A phenylalanine on a strand, distant in sequence from the rest of the site, joins residues from the N-terminal strand and helices to form the surface examined here. The target is a ParE-like toxin domain protein from a bacterial type II toxin-antitoxin system, and the binder is a nanobody.

Target: MYRRFISNSAKRSIKKLPLTVRKILFKETEIIERNPYAGEKLSSSLSFLYSFHFSINSIAYRAVYTVNEEKKEITFHLVGVRENFYEKVRRLFR

Starting design: EVQLVESGGGLVQPGGSLTLSCAASGFTSGLSDMAWYRQAPGKKRELVAGITDDGSTKYADSVKGRFTISRDNAKNSVYLQMNSLRAEDTAVYYCAAFFFIDVPDEELAYWGQGTLVTVSS

Predicted structure:
């Protein structure tokens, strides 16, 4: 099991989500806690990030995270709707 | 399903002692920061004591020296030993488990239903 950490940017993005979306996000992280490599590794300059996807009422959401395998830790960096999501990720890590 | 179930509340005389227990299920509580909060009638919910995943503790000034928070990760449980109880300790006591390490944000936590502690002469 991997320990869950969150950056300040991810905290702000999660708190903007409706409570129902937050509850689903927390449930979906269970898979990533057991196997963080089940997420999709991003490409190019963002290859240090993984992403996982979830949907609620036909709205697609994304969550990006990093993995520290030595310490068994995952850190969430951003959560949001699919629209313009990876543009926001690139801006965060520029 | 994540659940936190508090127990051990009751009626106690001033100067008395109680031990509150919080049993966690549906997650490994040893991977989470845990806390006890309380809410007295007409007041806002306030932090009483916290314990990190690695065992570091903190206390509200009003309970320091009288209350002790502890955890037993093998039993997936957190405890609050309350000594030298006073009338002002009367409240509903809630167990909280924070979803993220080092983020003691009440909006990002699981909560129990609460257990009532009444201290009356």
């Amino acid at each position: 099991m991997y320990r869950r950490f969150i950056s300040n940017s991810a905290k702000r993005s999660i708190k903007k989500l409706p409570l129902t979306v937050r509850k689903i996000l927390f449930k979906e992280t269970e898979i990533i806690e057991r196997n963080p490599y089940a997420g999709e590794k991003l490409s190019s300059s963002l290859s240090f990030l993984y992403s996982f996807h979830f949907s609620i009422n036909s709205i697609a959401y994304r969550a990006v995270y990093t993995v520290n395998e030595e310490k068994k830790e995952i850190t969430f960096h951003l959560v949001g709707v699919r629209e313009n999501f990876y543009e926001k990720v690139r801006r965060l890590f520029r | 399903e994540v659940q936190l179930v508090e127990s051990g509340g009751g009626l106690v005389q001033p100067g008395g002692s109680l031990t509150l227990s919080c049993a966690a299920s549906g997650f490994t509580s040893g991977l989470s920061d845990m806390a006890w909060y309380r809410q007295a009638p007409g007041k806002k919910r306030e932090l009483v004591a916290g314990i990190t995943d690695d065992g570091s503790t903190k206390y509200a000034d009003s309970v320091k020296g009288r209350f002790t928070i502890s955890r037993d990760n093998a039993k997936n449980s957190v405890y609050l030993q309350m000594n030298s109880l006073r009338a002002e300790d009367t409240a509903v006591y809630y167990c909280a488990a924070f979803f993220f390490i080092d983020v003691p944000d009440e909006e990002l936590a699981y909560w129990g239903q609460g257990t009532l502690v009444t201290v009356s002469s």

All structures and outcomes are computed predictions, not measurements. Numbering runs sequentially along each chain rather than following an antibody scheme.

## Variant 1: position 100

The mutation is phenylalanine 100 to aspartate in CDR3, where the ring nestles among the target's Arg4, Phe5, Ile6, Ile14, Phe26 and Phe76. According to the prediction, this variant binds far worse than the starting design, which is kept. No reliable complex emerges, probably because burying a charge in this largely hydrophobic pocket is costly.

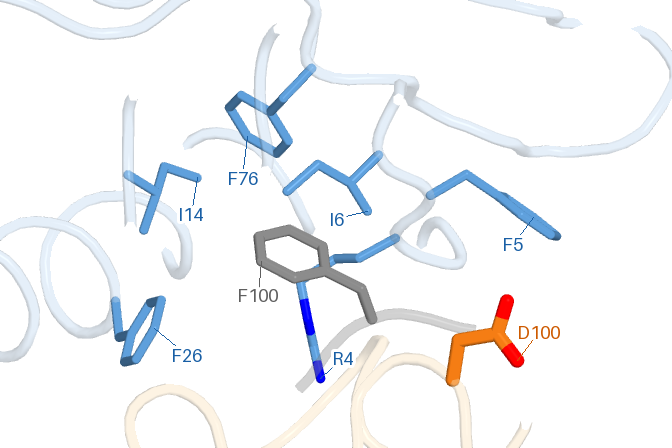
Phenylalanine 100 (gray) to aspartate (orange), overlaid on the earlier pose, with target residues including Ile6, Ile14 and Phe76 in blue. The close-ups each come from a single predicted structure, whose polar contacts are dashed; the text counts only contacts that most of the models share.

## Variant 2: position 54

Aspartate 54 to glutamine changes a CDR2 residue with no consistent target contact. With this mutation, binding is predicted to weaken sharply, so the starting design stays. The binder's placement becomes uncertain, which the contacts do not explain.

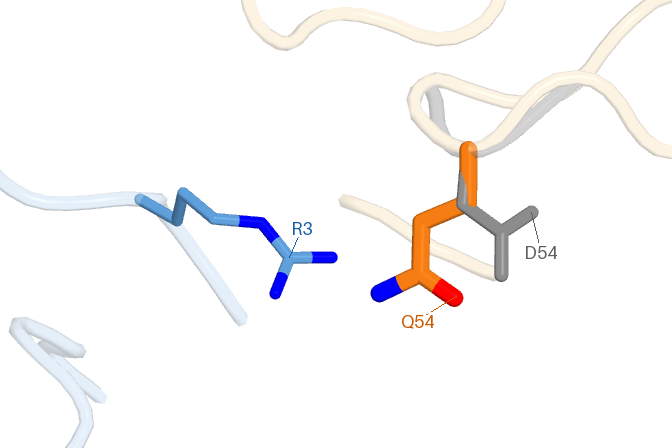
Aspartate 54 to glutamine near target Arg3, overlaid on the earlier pose.

## Variant 3: position 53

Aspartate 53 to tryptophan replaces a CDR2 residue salt-bridged to the target's Arg3. The mutation improves predicted binding, making this the best design so far. The indole lies against Arg3, plausibly because aromatic rings pair well with arginine's flat, charged end. The binder's Phe99 meanwhile stops packing against target Arg4 and Thr29.

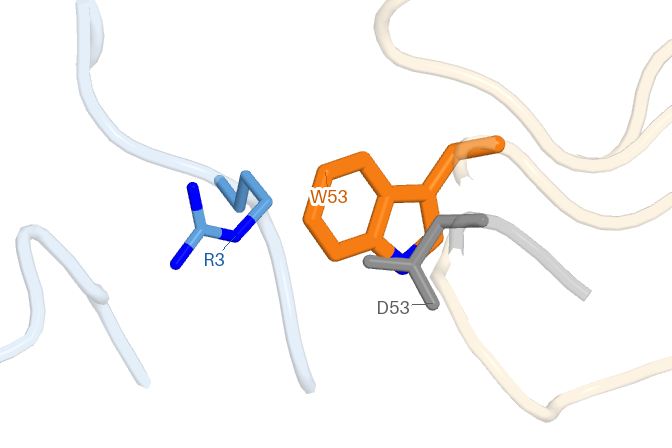
Aspartate 53 to tryptophan beside target Arg3.

## Variant 4: positions 99, 105 and 110

This variant combines phenylalanine 99 to tryptophan, aspartate 105 to serine and tyrosine 110 to tryptophan. Phe99 touches target Phe26, Asp105 forms salt bridges with target Lys11 and Lys15, and Tyr110 rests on target Lys23. We'd expect binding to be much weaker than for the best design so far, which stands. No dependable arrangement is found; lost charge pairing or bulkier rings could be responsible.

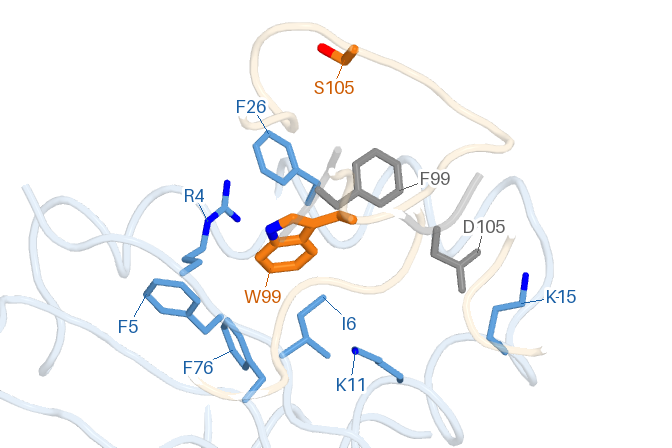
Phenylalanine 99 to tryptophan and aspartate 105 to serine, with target Lys11, Lys15 and Phe26.

## Variant 5: positions 53, 100 and 101

The mutations are tryptophan 53 to aspartate, phenylalanine 100 to aspartate and isoleucine 101 to leucine. Trp53 covers target Arg3, Phe100 fills the pocket, and Ile101 touches target Arg3 and Phe5 while hydrogen-bonding, backbone to backbone, with Arg4. The computed result is a large loss in binding, and none is kept. The complex is poorly defined, and Asp100 may suffice to explain that, as in variant 1.

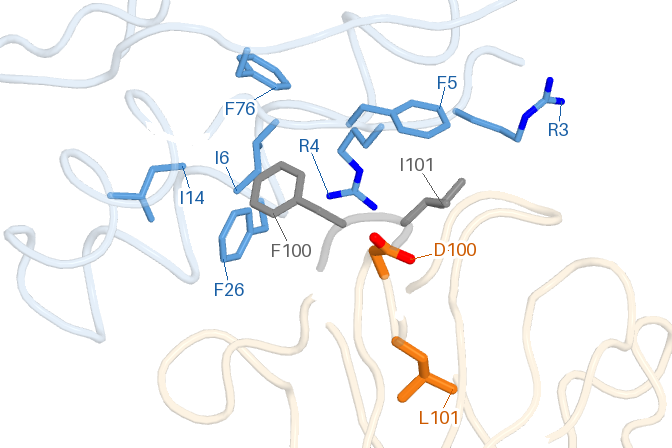
Phenylalanine 100 to aspartate and isoleucine 101 to leucine, overlaid on the earlier pose near target Arg3, Arg4 and Phe5.

## Variant 6: position 101

Isoleucine 101 to leucine now comes alone, changing the residue that lies along target Arg3, Arg4 and Phe5. The prediction has it binding far worse than the Trp53 design, which remains the best so far. The binder has no trustworthy placement. Since both side chains are hydrophobic, shape probably matters: isoleucine's beta branch may favor the extended backbone that pairs with the target strand.

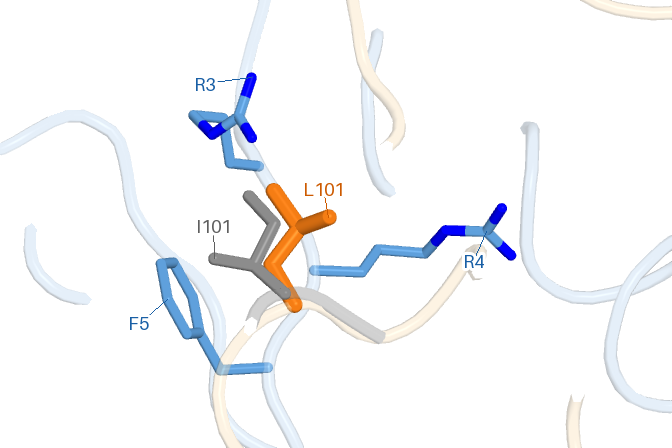
Isoleucine 101 to leucine beside target Arg3, Arg4 and Phe5.

## Variant 7: positions 53, 54 and 104

Tryptophan 53 to aspartate accompanies aspartate 54 to glutamine and proline 104 to phenylalanine. Of the old residues, only Trp53 consistently touches the target, at Arg3. If all three are introduced, binding is predicted to improve greatly, and this becomes the best design so far.

Asp53 regains its salt bridge with target Arg3, and Gln54 leans on the same arginine. In CDR1, Thr28 gains a hydrogen bond to target Glu30, while Ser29 and the Gly30 backbone bond to target Glu33. The binder's Leu31 leaves target Met1, and its Val103 and Leu108 leave target Lys11.

Only Phe104 separates this sequence from variant 2, so it makes the difference when Gln54 is present. Yet it has no lasting target contact. Replacing proline may act indirectly, by changing how CDR3 folds.

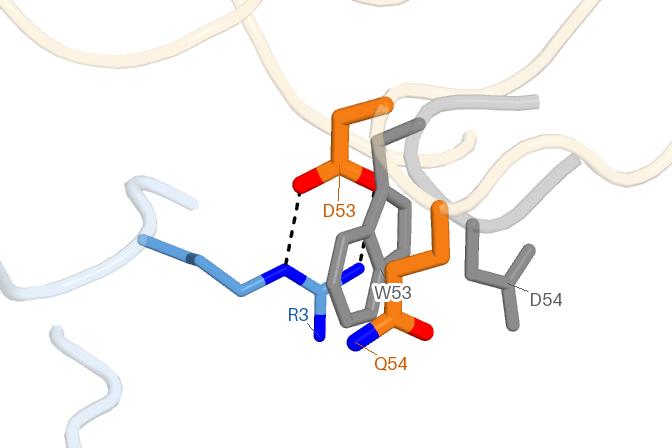
Tryptophan 53 to aspartate and aspartate 54 to glutamine around target Arg3.

## Variant 8: position 105

Aspartate 105 to glutamate lengthens the acid that rests on target Lys11 and pairs with both Lys11 and Lys15. The mutation greatly weakens modelled binding and is dropped. Glu105 keeps those contacts, so they do not explain the loss. The binder's Gly30 does lose its bond to target Glu33, possibly through a small adjustment across the interface.

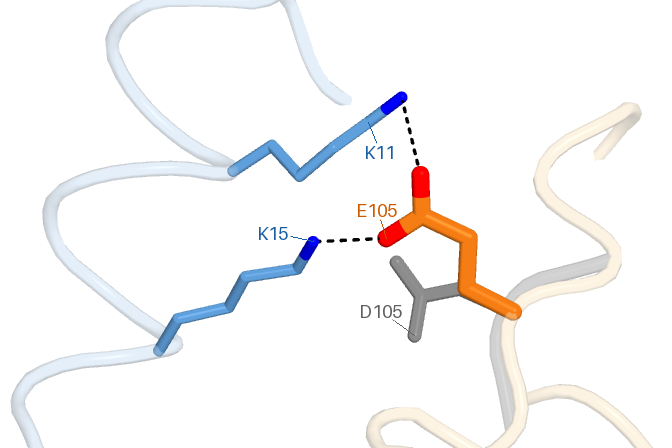
Aspartate 105 to glutamate with target Lys11 and Lys15.

## Variant 9: positions 30, 32 and 110

The mutations are glycine 30 to tyrosine, serine 32 to lysine and tyrosine 110 to tryptophan. Gly30 bonds to target Glu33, Ser32 grazes target Phe26, and Tyr110 sits against target Lys23 and Phe26. We'd expect much weaker binding than for variant 7, which is retained.

Tyr30 meets target Met1, Glu30 and Glu33 and hydrogen-bonds to Arg34. Lys32 forms a salt bridge with target Glu33, and Trp110 keeps only target Lys23. The hydrogen bonds from binder Thr28 to target Glu30 and binder Ser29 to target Glu33 disappear, suggesting that the new contacts displace a better-fitting network.

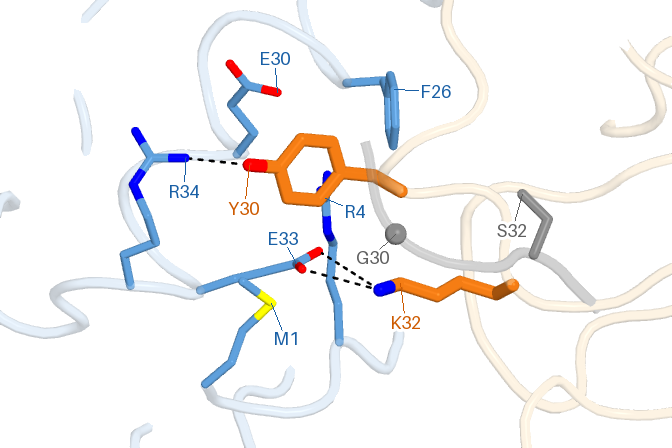
Glycine 30 to tyrosine and serine 32 to lysine near target Glu30, Glu33 and Arg34, with the old binder overlaid on the new pose.

## Variant 10: position 30

Glycine 30 to alanine adds a methyl group where the binder's backbone bonds to target Glu33. The predicted result is a large loss in binding relative to the best design so far, so glycine stays. Ala30 makes no consistent contact, and binder Phe99 leaves target Arg22 and Lys23, although binder Leu108 gains contact with target Lys11 and Lys15. The loop may need glycine's small size or backbone freedom.

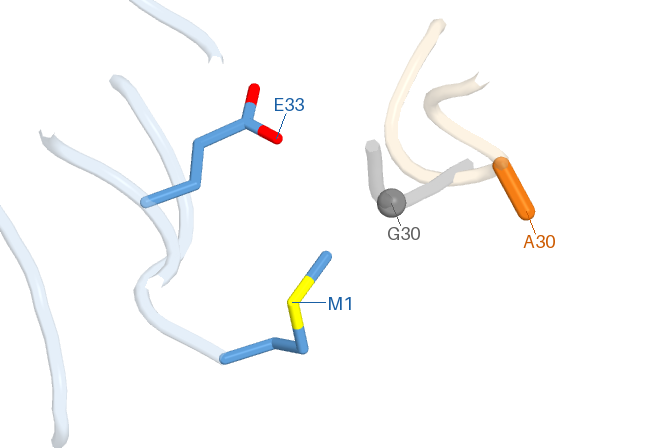
Glycine 30 to alanine near target Met1 and Glu33.

## Variant 11: position 110

Tyrosine 110 to glutamine replaces the ring lying against target Lys23 and Phe26. According to the prediction, this variant binds far worse than the best design so far, and it is set aside. Gln110 only brushes target Phe26, binder Phe99 trades target Arg22 and Lys23 for Arg4, and binder Gly30 loses its hydrogen bond. A broad ring probably helps seat CDR3 on this helix.

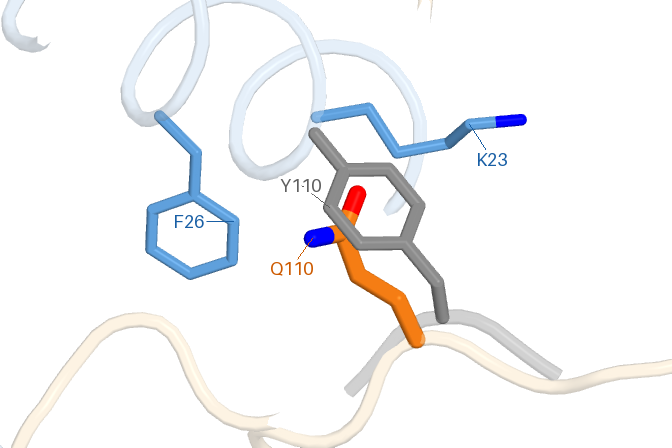
Tyrosine 110 to glutamine beside target Lys23 and Phe26.

## Variant 12: positions 32, 54 and 100

Serine 32 to tyrosine joins glutamine 54 to aspartate and phenylalanine 100 to aspartate. Ser32 skims target Phe26, Gln54 touches target Arg3, and Phe100 occupies the pocket. With these mutations, binding is expected to weaken greatly, and variant 7 stands. No clear binding mode results. Asp100 is a likely cause, though it is not isolated here.

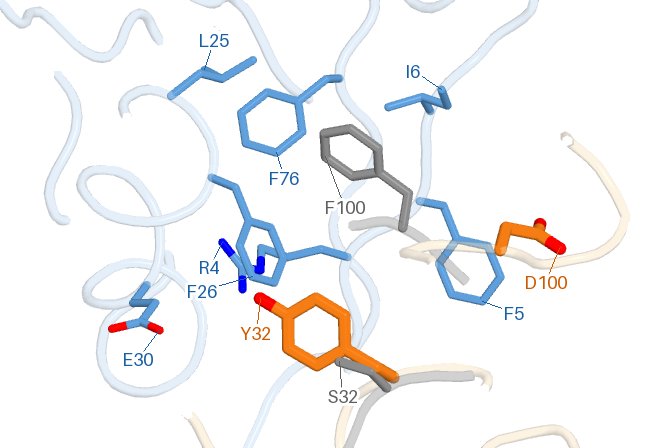
Phenylalanine 100 to aspartate and serine 32 to tyrosine, overlaid on the earlier pose near target Ile6, Phe26 and Phe76.

## Variant 13: position 103

Valine 103 to glycine removes the CDR3 side chain that touches target Ile6. This severely weakens predicted binding, so valine is kept. The binder cannot be placed with confidence, perhaps because glycine both gives up hydrophobic contact and loosens the loop.

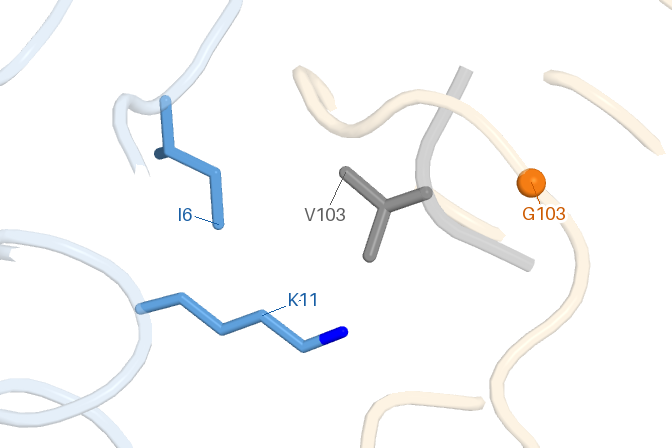
Valine 103 to glycine, overlaid on the earlier pose near target Ile6 and Lys11.

## Variant 14: positions 30, 107 and 108

The mutations are glycine 30 to leucine, glutamate 107 to glutamine and leucine 108 to tryptophan. Gly30 bonds to target Glu33, while Glu107 has a salt bridge to target Lys15 and a backbone hydrogen bond to Arg22. Leu108 lightly contacts target Ile6, Lys11, Ile14, Lys15 and Arg22. We'd expect far weaker binding than for the best design so far, and none is carried forward. The docking is uncertain; losing glycine, removing a charge and adding bulk could each contribute.

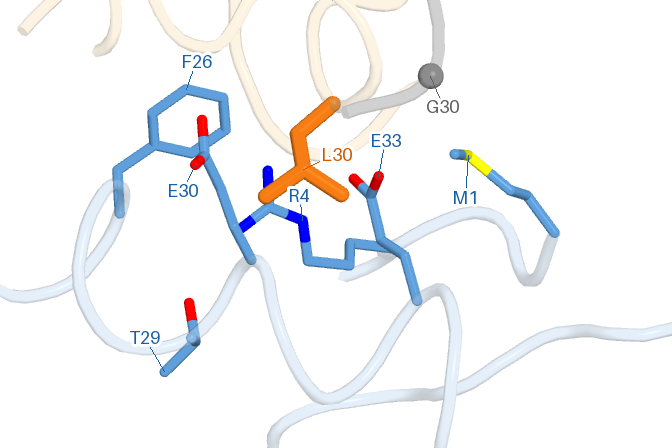
Glycine 30 to leucine, overlaid on the earlier pose near target Glu30 and Glu33.

## Variant 15: position 100

Phenylalanine 100 to aspartate is now made alone in variant 7, where the ring contacts target Arg4, Ile6, Ile14 and Phe76. The computed result is a large loss in binding, and Phe100 stays. No convincing complex forms, suggesting that the added CDR1 bonds cannot compensate for swapping this ring for a charge.

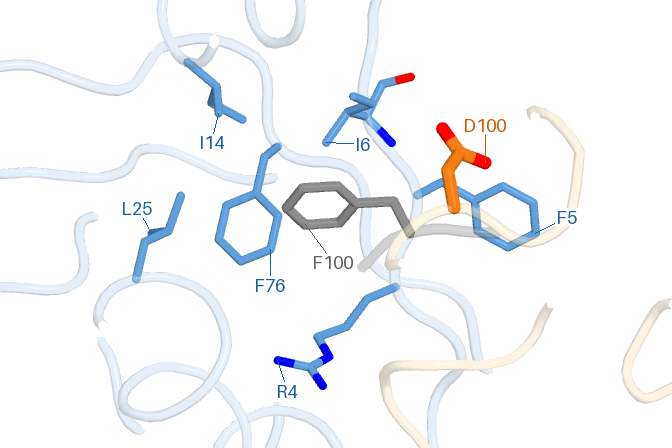
Phenylalanine 100 to aspartate, overlaid on the earlier pose among target Arg4, Ile6, Ile14 and Phe76.

## Variant 16: positions 28, 32 and 53

This variant combines threonine 28 to valine, serine 32 to arginine and aspartate 53 to asparagine. Thr28 hydrogen-bonds to target Glu30 and Arg34, Ser32 grazes target Phe26, and Asp53 pairs with target Arg3. It is predicted to bind far worse than the best design so far and is dropped.

The binder shifts: Val28 has no regular contact, Asn53 scarcely reaches target Arg3, and Ser29 and Gly30 lose their bonds to target Glu33. Binder Arg32 forms salt bridges with target Glu30 and Glu33 but approaches the like-charged Arg4. Lost bonds and repulsion may together outweigh the new pairing.

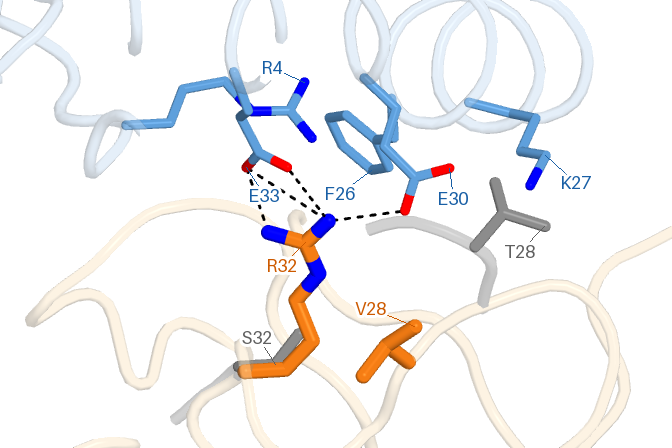
Serine 32 to arginine and threonine 28 to valine, with target Arg4, Glu30 and Glu33.

## The resulting design

The best design overall is variant 7, which carries aspartate 54 to glutamine and proline 104 to phenylalanine. It is predicted to bind far better than the start, with a confidently modelled interface.

Final design: EVQLVESGGGLVQPGGSLTLSCAASGFTSGLSDMAWYRQAPGKKRELVAGITDQGSTKYADSVKGRFTISRDNAKNSVYLQMNSLRAEDTAVYYCAAFFFIDVFDEELAYWGQGTLVTVSS

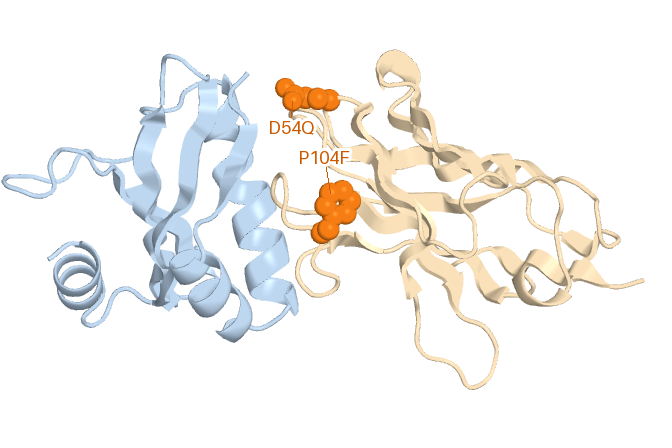
The whole final complex, with the target pale blue, the binder pale orange and its changed side chains, Gln54 and Phe104, as orange spheres.

## What the predictions favor

The predictions favor a hydrophobic CDR3 core: Phe100 in the pocket, beta-branched Ile101 along the target strand and Val103 against target Ile6. The binder's aromatic Phe99 and Tyr110 cover target Lys23 and Phe26. Its acids meet the surrounding positive charges, with Asp53 at target Arg3, Asp105 at target Lys11 and Lys15, and Glu107 at Lys15. Tryptophan is also favored at binder position 53 in the starting background, but is untested alongside Gln54 and Phe104. Those two belong together, since Gln54 alone fares badly.

In CDR1, the favored arrangement has small, polar Thr28 and Ser29, together with Gly30, hydrogen-bonding to target Glu30 and Glu33. The predictions argue against aspartate at binder position 100, glycine at 103 and glutamine at 110, and even against the conservative Ala30, Leu101 and Glu105. Larger residues at binder position 32 appear only in unfavorable combinations, so their individual effect remains unknown.